# Design review: a minibinder against FlbT

## The starting design and how it sat

The target was the flagellar biosynthesis repressor FlbT from Hyphomicrobiales, and the binder was a 65-residue minibinder. All structures and binding effects described here were computed rather than measured, and they may be mistaken.

Target sequence: MIISLKPKSKFYLNGAVVQVDRKVNVQLLNDAVFLLDIHVMQEADARTPLRQLYFVLQAALMDPKSAPAVHGLLASMLPALNSSFENAEVLAGLQVVAKQIGSERYFDAMKTIRGLFPIEDDILRPKSTESAEPIVTVSAA

Starting binder: MEEFGFSEEEIERLRRAKREGKSKEERVALFMEILKKNHPILYKHLKSFAFMRGMRSLLEIIADR

The binder lay against a mostly helical face of FlbT. From its third helix, Ile41 rested on target Asp63, His45 on target Phe55 and Ala59, and Ser48 on target Glu43. Binder Leu42 covered target Ala69, Val70 and Leu73, and binder Leu46 also met that leucine. From the fourth helix, Met55 reached target Gln52, Leu58 reached target Met77, and Ile62 lay across target Leu73 and Ser76.

Loops completed the rim. Binder Glu3 and Phe4 ran along the target from Pro68 to Leu73, and binder Phe51 touched target Val56. Binder His39 hydrogen-bonded to target Ser66, as did binder Arg65 to target Ser76 and the backbone of target Gly72.

Each mutant was made from the best design so far, called the parent, and compared with it.

## The third and fourth helices

With histidine 45 to phenylalanine and methionine 55 to asparagine in place, the binder was predicted to bind worse. In the parent, His45 had leaned on target Phe55 and Ala59, and Met55 on target Gln52. The mutant could not be placed reliably, so its contacts were unknown. One mutation removed a ring's ability to hydrogen-bond and the other put a poor helix former into the fourth helix, but neither could be blamed alone. The parent was kept.

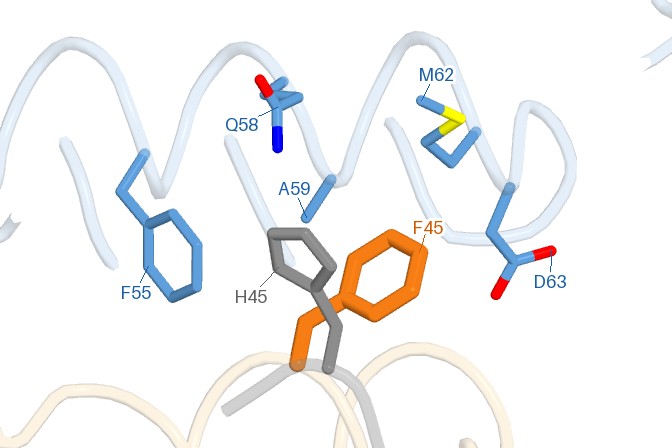
Histidine 45 to phenylalanine is overlaid on the parent's pose, with the old side chain gray, the new one orange, and target Phe55, Gln58, Ala59, Met62 and Asp63 blue. Each close-up shows one of several predicted models, with close polar atoms joined by dashes; the text goes by what most predictions agree on, which may be fewer bonds.

Mutated by glycine 54 to glutamate and serine 57 to glutamate, the binder was expected to bind far more strongly. The contacts did not explain this. Gly54 had only grazed target Gln52, Ser57 had held no lasting contact, and neither glutamate settled on the target. Binder Met55 even left target Gln52, and binder Arg65 lost its hydrogen bond to target Ser76. Glutamate favors helices more than glycine or serine does, so a steadier fourth helix was one possible cause, and the added negative charge another. Both mutations were carried forward.

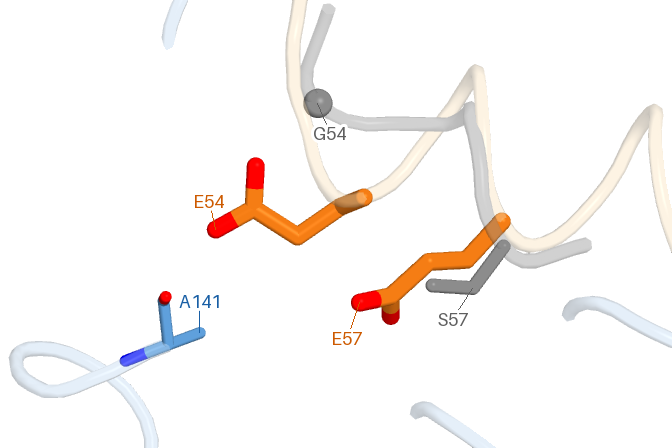
Glycine 54 to glutamate and serine 57 to glutamate are shown with target Ala141, the old binder overlaid on the new pose.

## The amino terminus and the turn between the helices

The predicted effect of glutamate 3 to arginine with phenylalanine 49 to isoleucine was essentially nil. Glu3 had touched target Pro68 and Gly72 and shared a backbone hydrogen bond with target Ala69. Arg3 kept none of this, although binder Glu2 took up the contact with Gly72. Phe49 had covered target Ala46, Gln52, Phe55 and Val56, of which the smaller isoleucine retained Gln52 and Phe55, while binder Met55 returned to target Gln52. These neighbors may have offset the losses. The parent stayed.

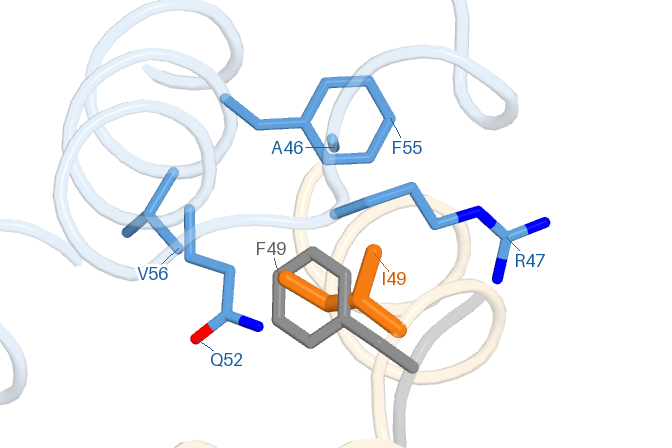
Phenylalanine 49 to isoleucine is shown among target Ala46, Arg47, Gln52, Phe55 and Val56.

With methionine 52 to glutamate and isoleucine 61 to serine, the binder was modelled as binding better. Met52 had simply rested against target Gln52, whereas Glu52 hydrogen-bonded to it. Ile61 had scarcely reached target Ser76, and Ser61 made no stable contact here. Binder Met55 gained target Met77, and binder Phe49 let go of target Ala46 and Phe55. Either the new bond or the removal of an underused hydrophobic side chain could have helped. This mutant became the parent.

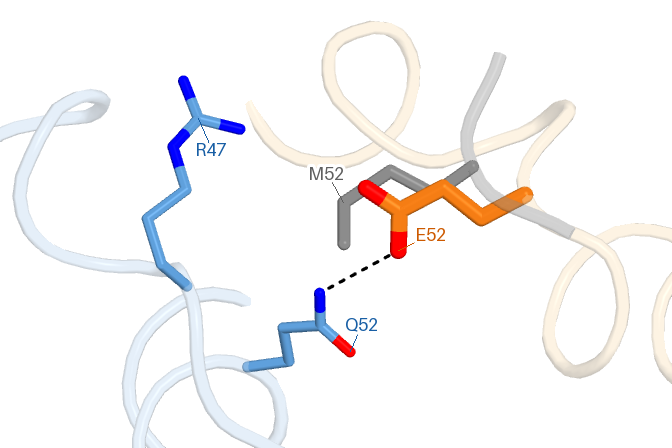
Methionine 52 to glutamate is shown beside target Arg47 and Gln52.

Given glutamate 3 to glutamine and phenylalanine 4 to tryptophan, the binder was predicted to bind far less strongly. Gln3 preserved the contact with target Pro68 and the backbone bond to target Ala69, but lost target Gly72. Phe4 had spanned target Ala69 and Leu73, while Trp4 reached only Ala69. Binder Phe49 regained target Phe55. The larger indole may have fitted this shallow surface poorly, though it was never tested alone. Neither mutation was kept.

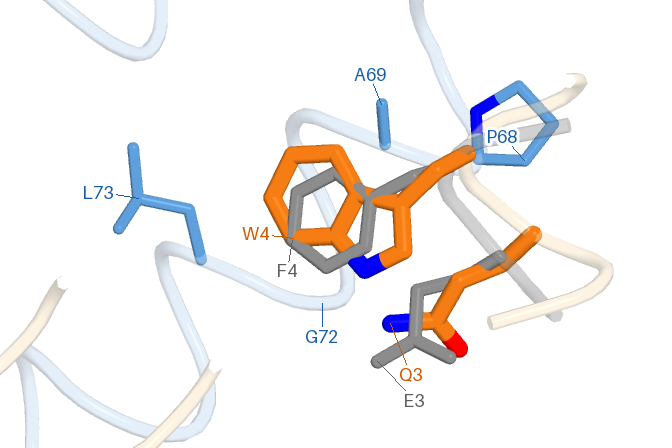
Glutamate 3 to glutamine and phenylalanine 4 to tryptophan are shown against target Pro68, Ala69, Gly72 and Leu73.

## The central helical face

What leucine 58 to isoleucine did to computed binding was improve it. Both side chains sat in the fourth helix against target Ser76 and Met77, and the only new interaction was a hydrogen bond elsewhere, from binder Ser48 to target Glu43. Since the isomers differ in branching rather than size, a closer fit or a subtle reseating of the binder seemed likely. Ile58 was carried forward.

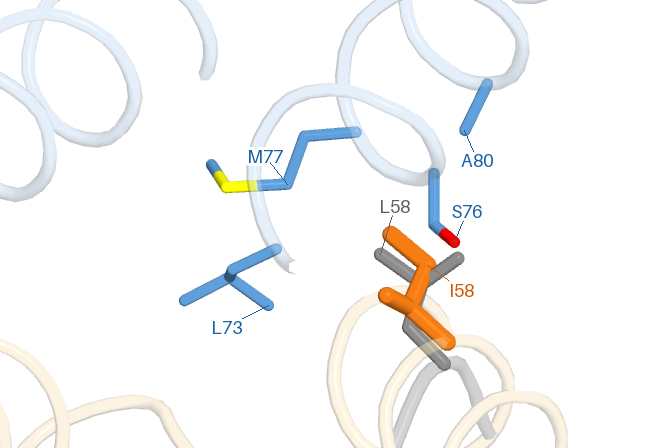
Leucine 58 to isoleucine is shown with target Leu73, Ser76, Met77 and Ala80.

With isoleucine 58 to phenylalanine and isoleucine 62 to leucine in place, predicted binding was far worse. Phe58 merely brushed target Ser76 and lost target Met77, and Leu62 gave up the hold that Ile62 had on target Leu73. Binder Phe4 and Leu42 picked up that leucine and binder Phe49 met target Phe55, but binder His45 left target Gln58 and the bond from binder Ser48 disappeared. The fourth helix apparently no longer sat snugly, and the parent was retained.

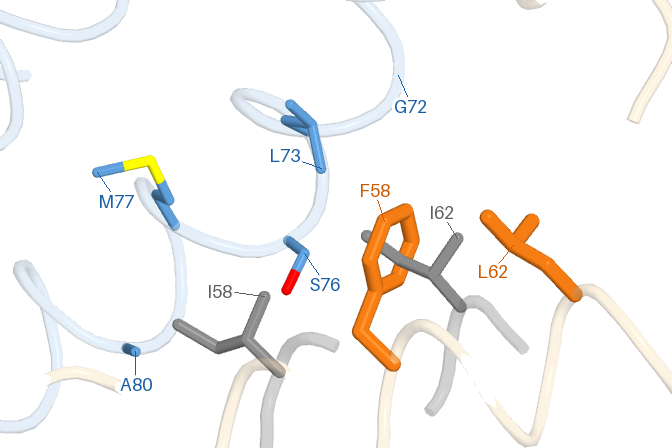
Isoleucine 58 to phenylalanine and isoleucine 62 to leucine are shown facing target Gly72, Leu73, Ser76, Met77 and Ala80.

Changed by isoleucine 41 to valine and lysine 47 to glutamate, the binder was expected to bind about as strongly as before. In the third helix, Val41 touched target Ala59 and Asp63 just as Ile41 had, suggesting that a slightly smaller nonpolar group sufficed. Lys47 had hardly met target Glu43 and Glu47 found no steady partner, so the charge reversal had little contact to disrupt. The parent stayed.

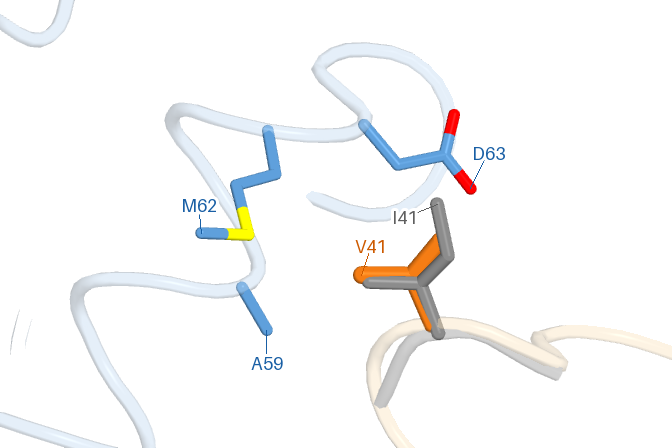
Isoleucine 41 to valine is shown near target Ala59, Met62 and Asp63.

The effect of glutamate 52 to aspartate with isoleucine 62 to tryptophan was a large fall in predicted binding. Local contacts did not account for it: Asp52 still hydrogen-bonded to target Gln52, and Trp62 kept target Leu73 while adding Gly72 and a hydrogen bond to Ser76. Binder Phe4, Leu42 and Phe49 also gained contacts. However, binder Glu3, His45 and Ser48 lost their respective links to target Gly72, Gln58 and Glu43, so fitting the bulky ring may have strained the rest of the interface. The mutant was set aside.

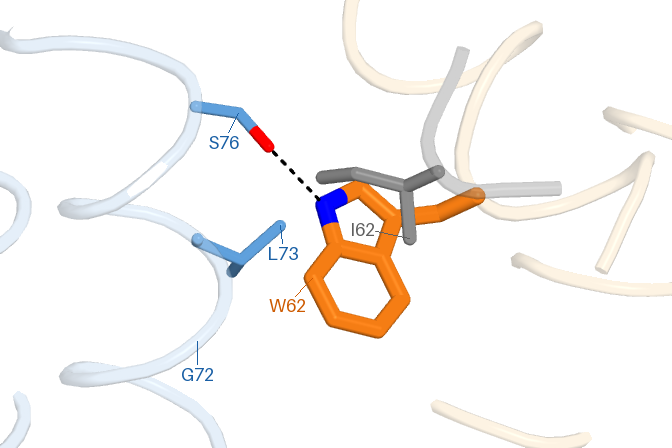
Isoleucine 62 to tryptophan is shown over target Gly72, Leu73 and Ser76.

Carrying histidine 39 to arginine and isoleucine 58 to phenylalanine, the binder was modelled as binding far worse. Arg39 still touched target Ser66 but lacked the histidine's hydrogen bond to it and its contact with target Ala69. The pose shifted, and Phe58 lay on target Gly72 and Leu73 instead of Ser76 and Met77. Binder Glu3 lost its backbone bond, and binder Ile41 left target Ala59. Both Phe58 mutants thus lost target Met77, hinting that the ring was too large for that site, although each had another mutation. The parent was kept.

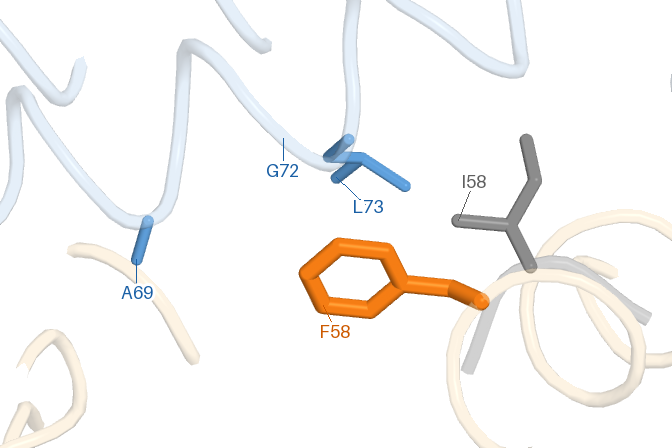
Isoleucine 58 to phenylalanine is shown with target Ala69, Gly72 and Leu73, the old binder overlaid on the new pose.

## The termini and the ends of the third helix

After glutamate 3 to phenylalanine and phenylalanine 49 to threonine, the binder was expected to bind much less strongly. The parent's Glu3 had engaged target Pro68, Ala69 and Gly72, and its Phe49 had covered target Gln52 and Val56. No dependable pose emerged for the mutant. A small polar threonine may have supplied too little nonpolar surface, but its effect could not be separated from that of Phe3. Neither was adopted.

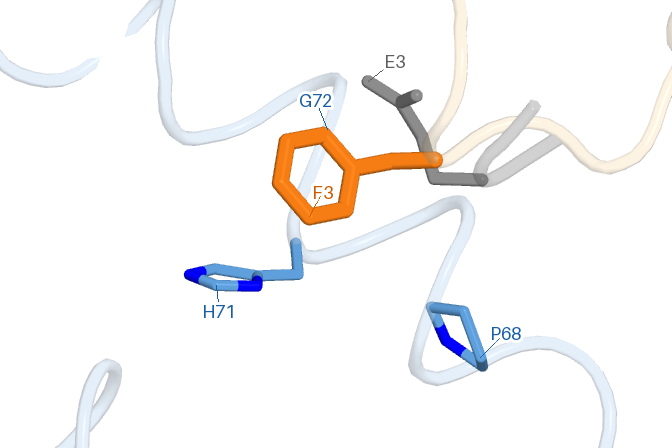
Glutamate 3 to phenylalanine is shown near target Pro68, His71 and Gly72.

What glutamate 3 to histidine with phenylalanine 49 to glycine did to predicted binding was reduce it sharply. The same parental contacts were at stake, and the mutant's placement was again uncertain. Glycine offered no side chain to target Gln52 and Val56 and could also have loosened the third helix, though His3 may have contributed. The parent stood.

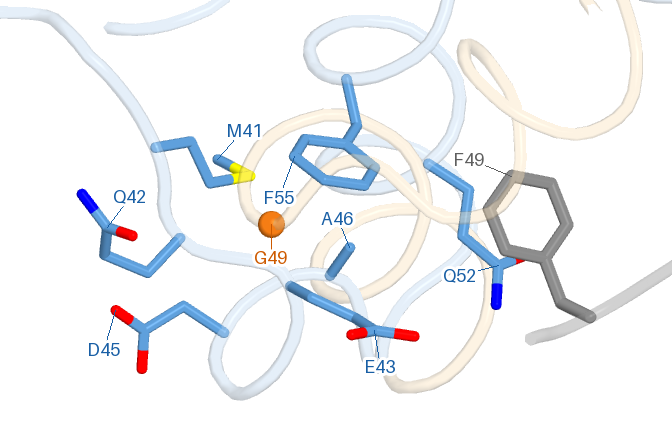
Phenylalanine 49 to glycine is overlaid on the parent's pose, with target residues including Glu43, Ala46, Gln52 and Phe55.

With isoleucine 41 to threonine alone, the binder was predicted to bind worse. Thr41 kept target Ala59 and Asp63, so the contacts gave no explanation. Threonine resembles the apparently tolerated valine in shape but has a hydroxyl in place of a methyl, which suggested that nonpolar character mattered here, even beside an aspartate. Ile41 was retained.

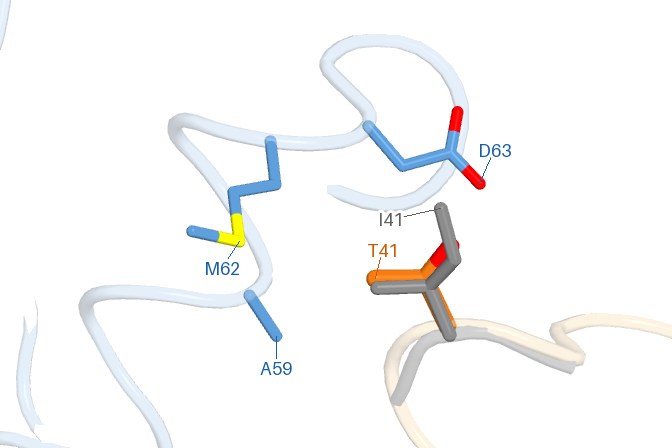
Isoleucine 41 to threonine is shown beside target Ala59, Met62 and Asp63.

Mutated by lysine 47 to leucine and arginine 65 to asparagine, the binder was computed to bind far less strongly. In the parent, Lys47 only skimmed target Glu43 and the terminal Arg65 only skimmed target Gly72, and neither replacement held a contact. Binder His45 lost target Gln58, while binder Glu52 gained a salt bridge to target Arg47. These modest changes left so large a drop unexplained, though the removal of positive charge may have played a part. The mutant was dropped.

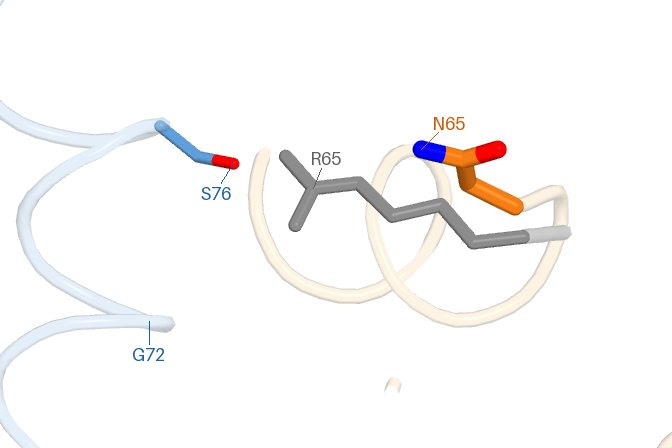
Arginine 65 to asparagine is shown with target Gly72 and Ser76.

The modelled effect of histidine 39 to tyrosine was to reduce binding. From the loop before the third helix, Tyr39 kept target Ser66 and Ala69 and added Lys65, but lost the hydrogen bond to Ser66. Binder Glu3 came away from target Pro68, Ala69 and Gly72. New contacts from binder Leu42 and a salt bridge from binder Glu52 to target Arg47 evidently did not compensate. Arginine had lost the same hydrogen bond, suggesting that histidine's compact polar ring suited the site. His39 stayed.

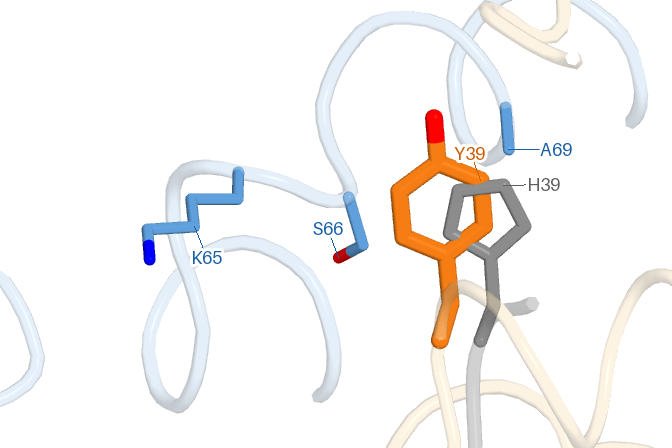
Histidine 39 to tyrosine is shown against target Lys65, Ser66 and Ala69.

With phenylalanine 49 to methionine and glutamate 52 to leucine in place, the binder was predicted to bind better. Met49 kept target Gln52 and exchanged Val56 for Ala46 and Phe55. Leu52 replaced the hydrogen bond to target Gln52 with packing against that residue and target Arg47, which binder Phe51 now touched too. Binder Leu42 gained target Leu73 and binder Arg65 bonded to the backbone of target Gly72, while binder His45 lost its packing on target Gln58 and binder Ser48 its bond to target Glu43. Flexible nonpolar side chains may have matched the aliphatic stems of the target's arginine and glutamine, but the credit belonged to the pair. Both were kept.

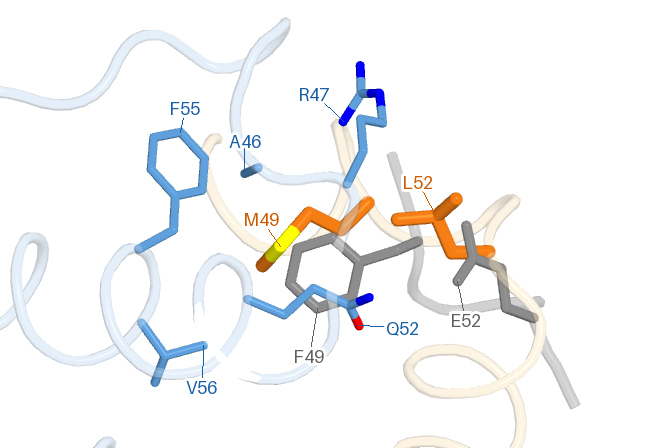
Phenylalanine 49 to methionine and glutamate 52 to leucine are shown among target Ala46, Arg47, Gln52, Phe55 and Val56.

## The whole interface

That mutant was the best design overall, with a confidently modelled interface and far better predicted binding than the start. It carried Met49, Leu52, Glu54, Glu57, Ile58 and Ser61.

Final binder: MEEFGFSEEEIERLRRAKREGKSKEERVALFMEILKKNHPILYKHLKSMAFLREMREILESIADR

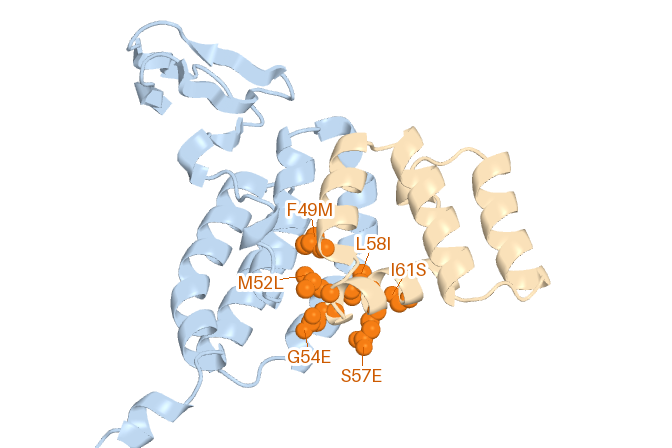
The final complex is shown with the target pale blue, the binder pale orange, and side chains that differ from the start as orange spheres.

The predictions favored a binder that laid medium-sized nonpolar side chains along FlbT's helices. In the final model, binder Leu42, Leu46 and Ile62 surrounded target Leu73, binder Met55 and Ile58 covered target Met77, and binder Ile41 met target Ala59, Met62 and Asp63. Binder Met49, Phe51 and Leu52 extended this surface toward target Arg47 and Gln52. Polar groups lined the rim, with hydrogen bonds from binder His39 to target Ser66, binder His45 to target Gln58, binder Ser61 and Arg65 to target Ser76, and the backbone of binder Glu3 to target Ala69.

The clearest predicted preferences, each resting on a single mutation, were for histidine over tyrosine at binder position 39, isoleucine over threonine at 41, and isoleucine over leucine at 58. Paired mutations favored a sizeable hydrophobic residue at 49 and glutamates at 54 and 57, even without steady target contact from the latter. With less certainty about individual causes, the predictions argued against bulky rings at 58 and 62, tryptophan at 4, threonine or glycine at 49, and the joint replacement of His45 and Met55 or of Lys47 and Arg65.